Client: The target is an Enterococcaceae inorganic diphosphatase: MKQFKVNVTIDRPIGYVDSYQNEYPINYGYVEGIIAQDNEWQDVYLLTDDIISSQVVSANIIAIIVRDDDVEDKWVATTTQTTYSKEDIKKKTNFLEQYFNSSIILLD

The starting nanobody is: QLQLVESGGGLVQAGGSMRLSCAASGTISGYMLGWHRQAPGKQRELVAKILNSKSNYDDSVKGRFTISRDNTKNTVYLQMNSLKVEDTAVYYCAAGYLGPGSPVYWGQGTQVTVSS

Predicted starting complex, target first:
Amino acid sequence: MKQFKVNVTIDRPIGYVDSYQNEYPINYGYVEGIIAQDNEWQDVYLLTDDIISSQVVSANIIAIIVRDDDVEDKWVATTTQTTYSKEDIKKKTNFLEQYFNSSIILLD
Amino acid sequence: QLQLVESGGGLVQAGGSMRLSCAASGTISGYMLGWHRQAPGKQRELVAKILNSKSNYDDSVKGRFTISRDNTKNTVYLQMNSLKVEDTAVYYCAAGYLGPGSPVYWGQGTQVTVSS
């Protein structure tokens, strides 16, 4: 499957701490109007070294995280030209993915 | 939309044990489940959390408290052993999906009082 561009809405920026004390080391958000398996908007991890100054940012979807023990997949996006390996993605998303049995599908 | 109801609180002697239950009105599968507590004059603090088979504990309760769940009964538990006076608090059950726009649902709380 080829990479594709979407608008990511960031509602959990770097440094966000949720009610369960998970700290977000990367931006996290969703793609408005794309419905995931749970009938909610599609969740997205945003991997970037760019300074993000807007709540909505154009990004390429570069990978899909498939969770064997959850009802929906997660998308991985970037604003950069950086090629992220499966290992890079695993390290950067482990703050949440540690709770799931998941695998990564890189997009072409 | 998810309702949580705690039970099992009460008075217990220091060194004793108590088990809290939290019944959910719907499926808790896929949710981060937690127990929080609020002592008089203090802020609410996370005590324990569980998602799937992985759990984490506040250092003050590690080794004494165990969080568990039963997805078939939509219930989460907190087993509290070796209770101390400083464990006295209102205990709240919480459930939330990890993701943007997902609310955290809270119970009404149950009082735990540990006397010396």
């Amino acid at each position: 499957m080829k990479q594709f561009k979407v608008n990511v809405t960031i509602d959990r920026p770097i440094g966000y701490v949720d009610s369960y004390q998970n700290e977000y080391p990367i931006n996290y958000g969703y793609v408005e109007g794309i419905i995931a398996q749970d009938n909610e908007w599609q969740d997205v991890y945003l991997l970037t070294d760019d300074i993000i100054s807007s709540q909505v940012v154009s990004a390429n979807i570069i990978a899909i995280i498939v969770r064997d023990d959850d009802v929906e997949d997660k998308w991985v996006a970037t604003t950069t030209q950086t090629t992220y390996s499966k290992e890079d993605i695993k390290k950067k998303t482990n703050f949440l993915e540690q709770y799931f049995n998941s695998s990564i599908i890189l997009l072409d | 939309q998810l309702q949580l109801v705690e039970s099992g609180g009460g008075l217990v002697q220091a060194g004793g044990s108590m088990r809290l239950s939290c019944a959910a009105s719907g499926t808790i599968s896929g949710y981060m489940l937690g127990w929080h507590r609020q002592a008089p004059g203090k802020q609410r603090e996370l005590v324990a959390k569980i998602l799937n088979s992985k759990s984490n504990y506040d250092d003050s309760v590690k080794g004494r408290f165990t969080i568990s769940r039963d997805n078939t009964k939509n219930t989460v538990y907190l087993q509290m052993n070796s209770l101390k006076v400083e464990d006295t608090a209102v205990y709240y059950c919480a459930a939330g999906y990890l993701g943007p726009g997902s609310p955290v649902y809270w119970g009404q709380g149950t009082q735990v009082t540990v006397s010396s």

Where do they meet?

Consultant: Target loop residue Y20 lies against the binder's M32, L46, K49 and CDR3, while CDR2 covers target Q98, Y99 and F100. Numbering is sequential along each chain, not an antibody scheme. All structures and binding changes here are computed, not measured.

Client: For the first round, would N56H make a stronger or weaker candidate?

Consultant: Neither; it is predicted to be equivalent. In CDR2, histidine keeps the hydrogen bond to target Y99 and adds packing there, but binder A94 and A95 lose contact with target Y20. The starting design remains the current lead.

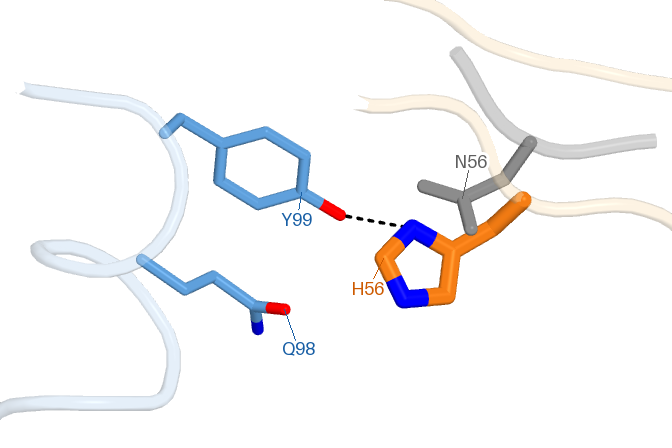
N56H beside target Q98 and Y99, with the old side chain gray, the new one orange and target residues blue. Throughout, dashed lines are the polar contacts of just the one model drawn; a bond that most other predictions lack is treated as absent in the text.

Client: Would M32L hurt how this binder sticks?

Consultant: Yes, it's predicted to hurt badly. M32 in CDR1 rests against target Y20 and Y99, and its backbone hydrogen-bonds to Y20. The variant has no reliable placement; perhaps branched leucine fits poorly where flexible methionine can bend.

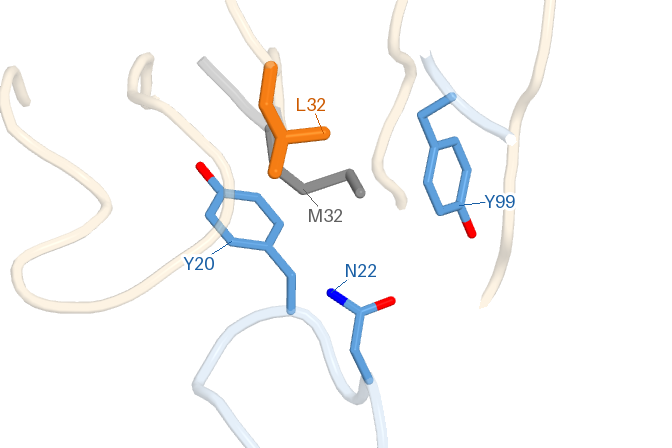
M32L with target Y20, N22 and Y99.

Client: Is L51T/P100W likely to hurt the interaction?

Consultant: Yes, it is expected to weaken it. L51 in CDR2 contacts target Y99 and F100, while P100 in CDR3 lies against a patch including target Y28 and Y30. Threonine may offer too little hydrophobic surface, or tryptophan too much bulk, but no dependable structure settles which.

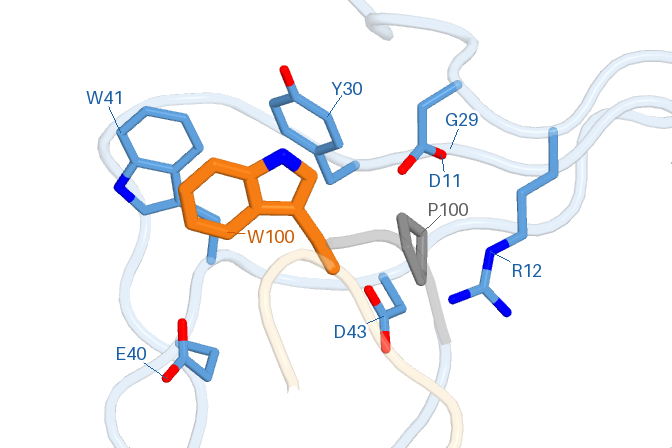
P100W near target D11, Y30, W41 and D43.

Client: Would L98F outcompete the current lead?

Consultant: No, it is predicted to lose heavily. L98 in CDR3 only grazes target D18, N22, Y28 and L96. Such light contacts don't explain the drop, and the variant's position is uncertain. Possibly there is no room for a ring.

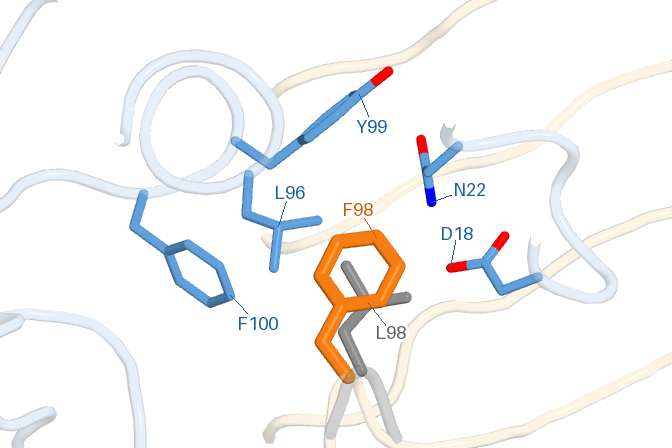
L98F among target D18, N22, L96 and F100.

Client: Estimate whether G34W/G101N improves, impairs or maintains binding.

Consultant: The prediction is severe impairment. G34 in CDR1 brushes target Y20, and G101 in CDR3 brushes target D11. No trustworthy complex emerges. Either glycine may provide clearance or a backbone shape that larger residues cannot.

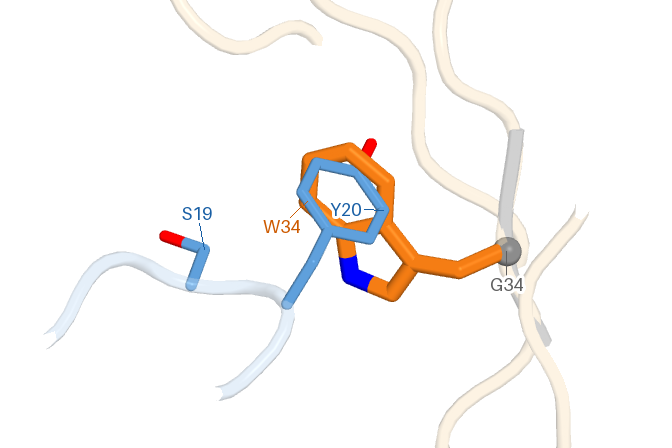
G34W near target S19 and Y20, with the variant laid onto the earlier design's pose.

Client: How would you describe the impact of K49Y/Y97D?

Consultant: Strongly negative, as modelled, with no clear binding arrangement. K49 in CDR2 hydrogen-bonds to target N22 and the Y20 backbone, which tyrosine may be unable to reproduce. Y97 in CDR3 has no stable contact, though adding a charge there could also matter.

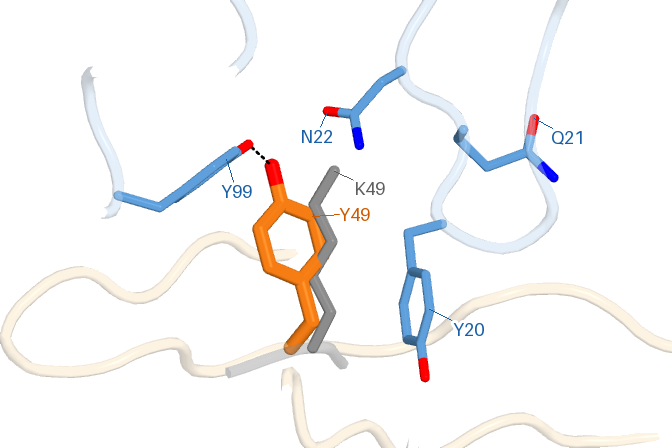
K49Y with target Y20, Q21, N22 and Y99.

Client: Would K54V/G99R be a stronger or weaker candidate?

Consultant: Stronger, by prediction, and it becomes the current lead. G99 in CDR3 offers only a backbone hydrogen bond to target R12. Arginine instead forms salt bridges with target D38, D43 and E72 and bonds to the W41 backbone, despite the like charge of target K74 nearby. In CDR2, valine gives up lysine's bond to target Q98 but still touches Y99, and binder N56 now bonds to that glutamine. Matching the acidic cluster plausibly helps, though neither mutation appears alone.

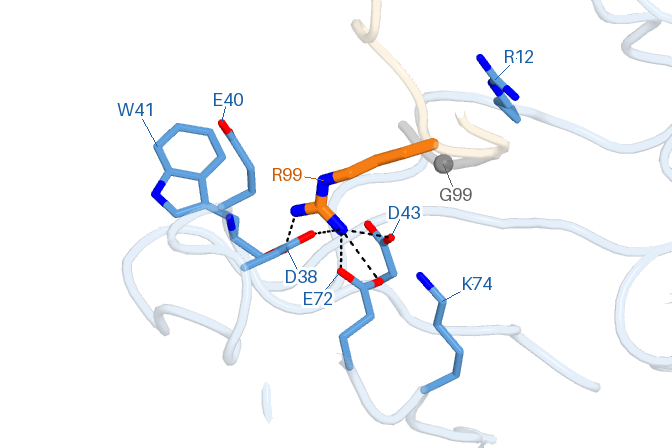
G99R among target D38, W41, D43, E72 and K74.

Client: Would L51F/N56T/G96R hurt how it sticks?

Consultant: Yes, it's predicted to hurt greatly, leaving no credible fit. In the current lead, L51 and N56 engage target Q98 through F100, and the backbone of G96 in CDR3 bonds to target Y20. Arginine might crowd that close approach, but either CDR2 mutation could contribute.

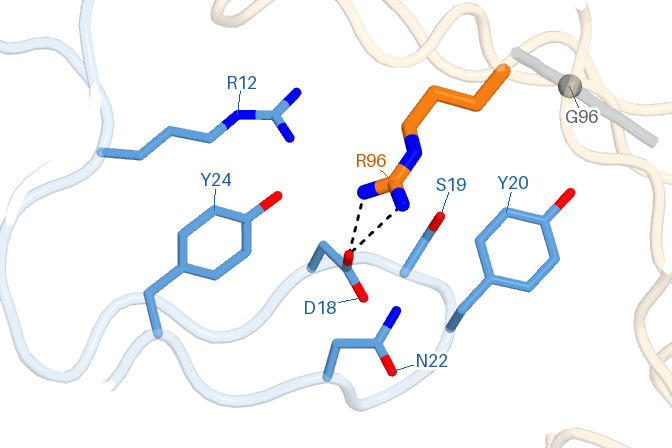
G96R near target D18, S19, Y20 and N22.

Client: Is M32P/L51A/N56R likely to harm the interaction?

Consultant: Yes, a large loss is expected. All three original residues contact target Y99, and the variant cannot be placed reliably. Proline might distort the backbone, alanine shrinks a hydrophobic contact, and arginine may be too long.

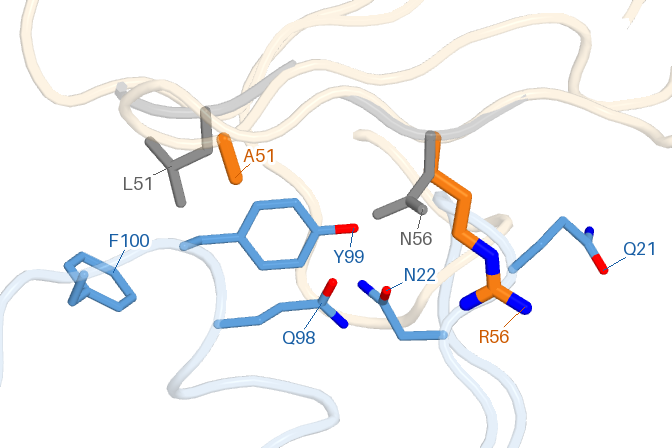
N56R and L51A near target Q98, Y99 and F100, with the variant laid onto the earlier design's pose.

Client: Would N56H/S102A/V104T outcompete the current lead?

Consultant: Yes, it is predicted to, and all three carry forward. Histidine keeps the bonds to target Q98 and Y99 and adds packing against Y99. In CDR3, A102 lightly meets target R12, where serine has no steady partner. T104 trades valine's contact with target Y20 for packing and a hydrogen bond at S19, a suitably polar neighbour. N56H alone is neutral in the starting design, so the gain may come from CDR3 or the combination.

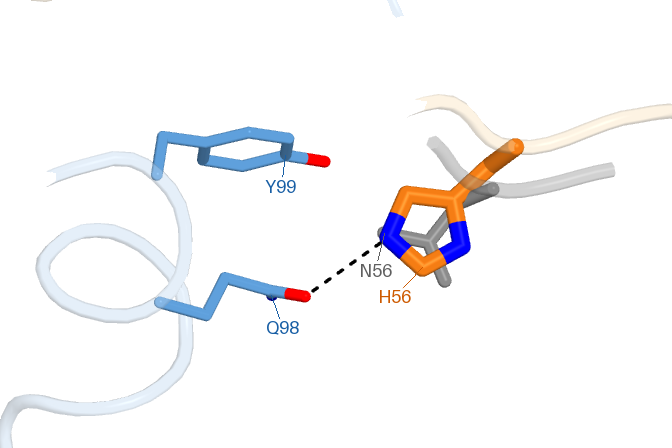
N56H with target Q98 and Y99.

Client: Estimate whether S29A improves, impairs or maintains binding.

Consultant: It is expected to maintain it. Neither residue at this CDR1 position holds a target contact, which probably explains why. The current lead keeps serine.

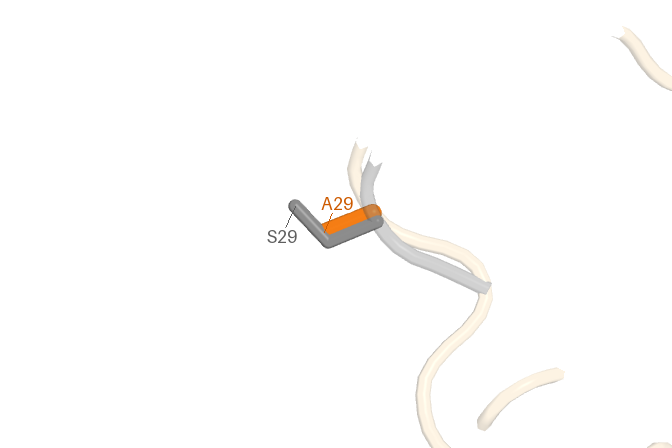
S29A, with no target residue close enough to draw.

Client: How would you describe the impact of P100A?

Consultant: Positive, as computed, making this the current lead. Alanine gives up proline's packing against target D11, Y28, G29, Y30 and D43, and merely skims R12. However, binder Y97 gains a backbone bond to target Y20, binder L98 reaches target F100, and binder G101 pairs backbone to backbone with target S19. Binder M32, A95 and T104 lose hydrogen bonds. Removing proline's constraint may let CDR3 settle better overall.

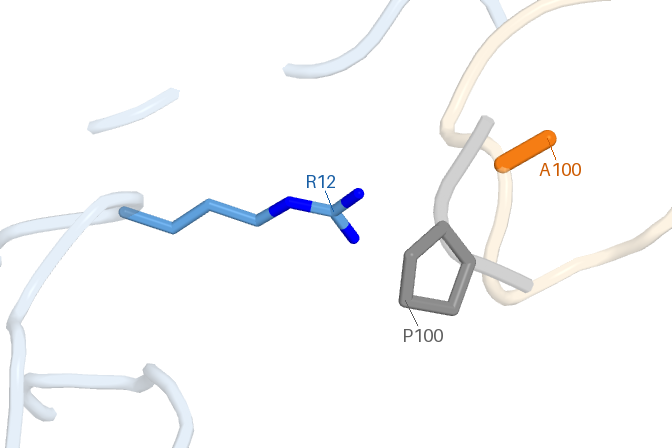
P100A near target R12, with the old binder laid onto the new pose.

Client: Would Y97F be a stronger or weaker candidate?

Consultant: Neither; predicted binding is similar, so tyrosine stays. Both residues bond to target Y20 through their backbone, suggesting that the hydroxyl is dispensable.

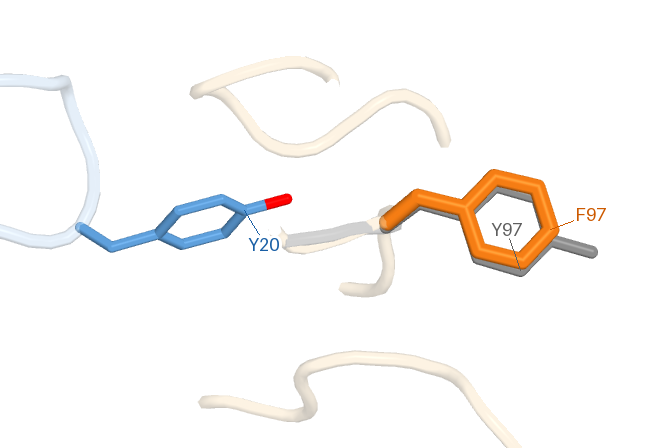
Y97F beside target Y20.

Client: Would N52G/Y97R/G101I hurt how it sticks?

Consultant: Yes, it's predicted to hurt severely. N52 in CDR2 bonds to the target's Y99 backbone, while binder Y97 and G101 use their backbones to hold target Y20 and S19. The variant's geometry is unresolved. Losing asparagine's amide or forcing larger, different residues into CDR3 could disrupt those bonds.

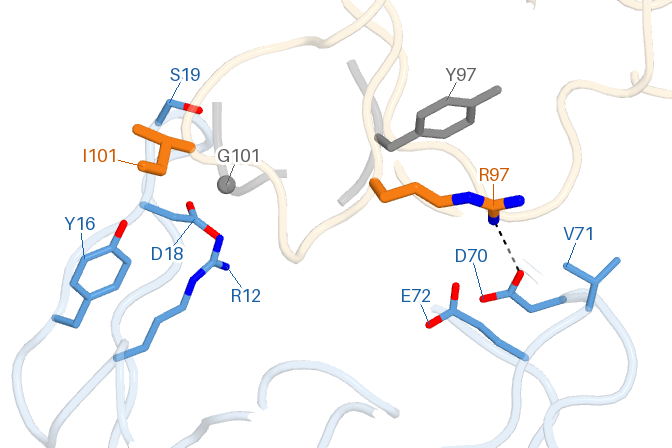
Y97R and G101I near target R12, D18, S19 and E72.

Client: Is P103R likely to hurt the interaction?

Consultant: Yes, modelled binding weakens. P103 in CDR3 sits against target Y20, whereas arginine finds no lasting partner. Binder Y97 loses its backbone bond and L98 its hydrophobic packing, despite new bonds from binder M32, H36 and N52. This proline may support the loop's shape.

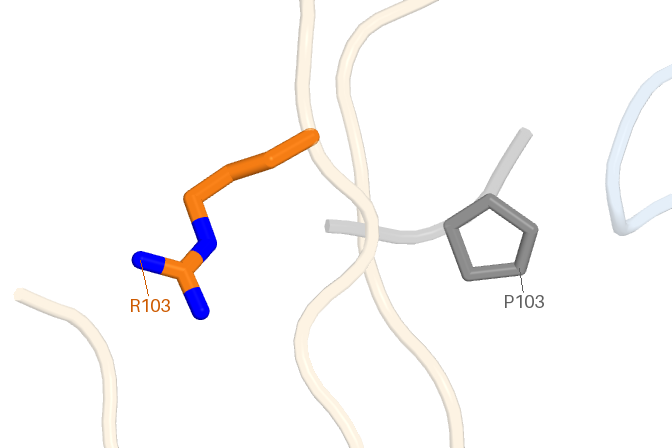
P103R, with the old binder laid onto the new pose and no target residue close enough to draw.

Client: Would L98D/G101R outcompete the current lead?

Consultant: No, it is predicted to fall far behind, without a convincing complex. Aspartate would put charge where leucine meets the target's hydrophobic L96 and F100, and arginine could disturb glycine's backbone pairing with target S19. This round cannot separate the two.

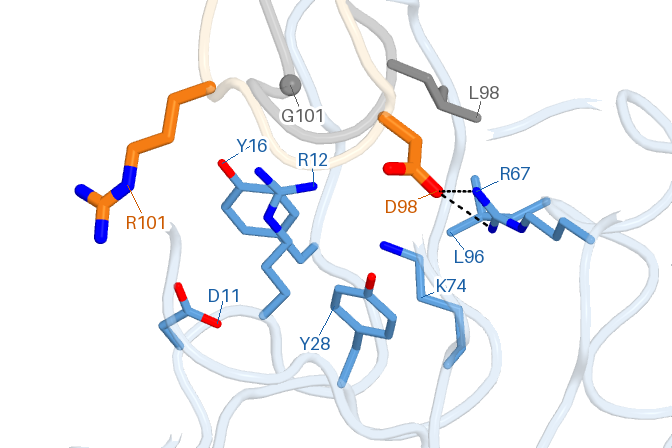
L98D and G101R near target D11, R12, K74 and L96.

Client: Which design is best overall?

Consultant: The one carrying K54V/N56H/G99R/P100A/S102A/V104T, predicted to bind far better than the start, with a confidently modelled interface: QLQLVESGGGLVQAGGSMRLSCAASGTISGYMLGWHRQAPGKQRELVAKILNSVSHYDDSVKGRFTISRDNTKNTVYLQMNSLKVEDTAVYYCAAGYLRAGAPTYWGQGTQVTVSS

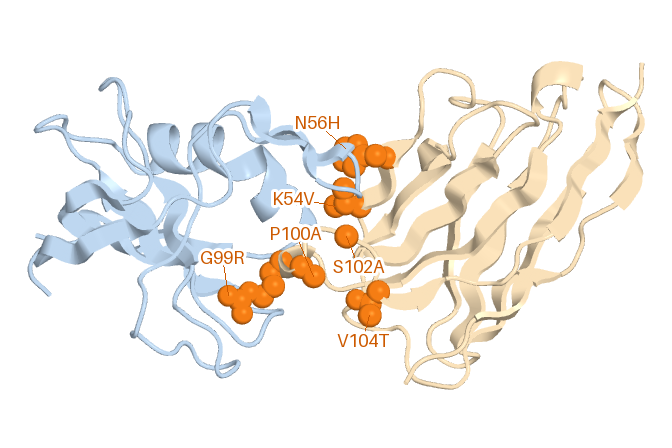
The final complex, with the target pale blue, the binder pale orange and side chains that differ from the start as orange spheres.

Client: What does this target want from a binder?

Consultant: The predictions favor hydrophobic side chains at binder M32, L51 and L98 against target Y20, L96, Y99 and F100, with binder V54 and H56 alongside. They favor hydrogen-bonding side chains at binder K49 and N52, and arginine at binder 99 facing the target's acidic D38, D43 and E72. In CDR3, they favor small residues at 96 and 100 to 102, with the loop's backbone bonding to target S19 and Y20, and proline at 103 resting on that tyrosine.

They argue against M32L, L98F and P103R, so even conservative swaps need care. Larger residues at binder glycines 34, 96 and 101, or charge at 98, also look unfavorable, though that evidence comes only from combined mutations.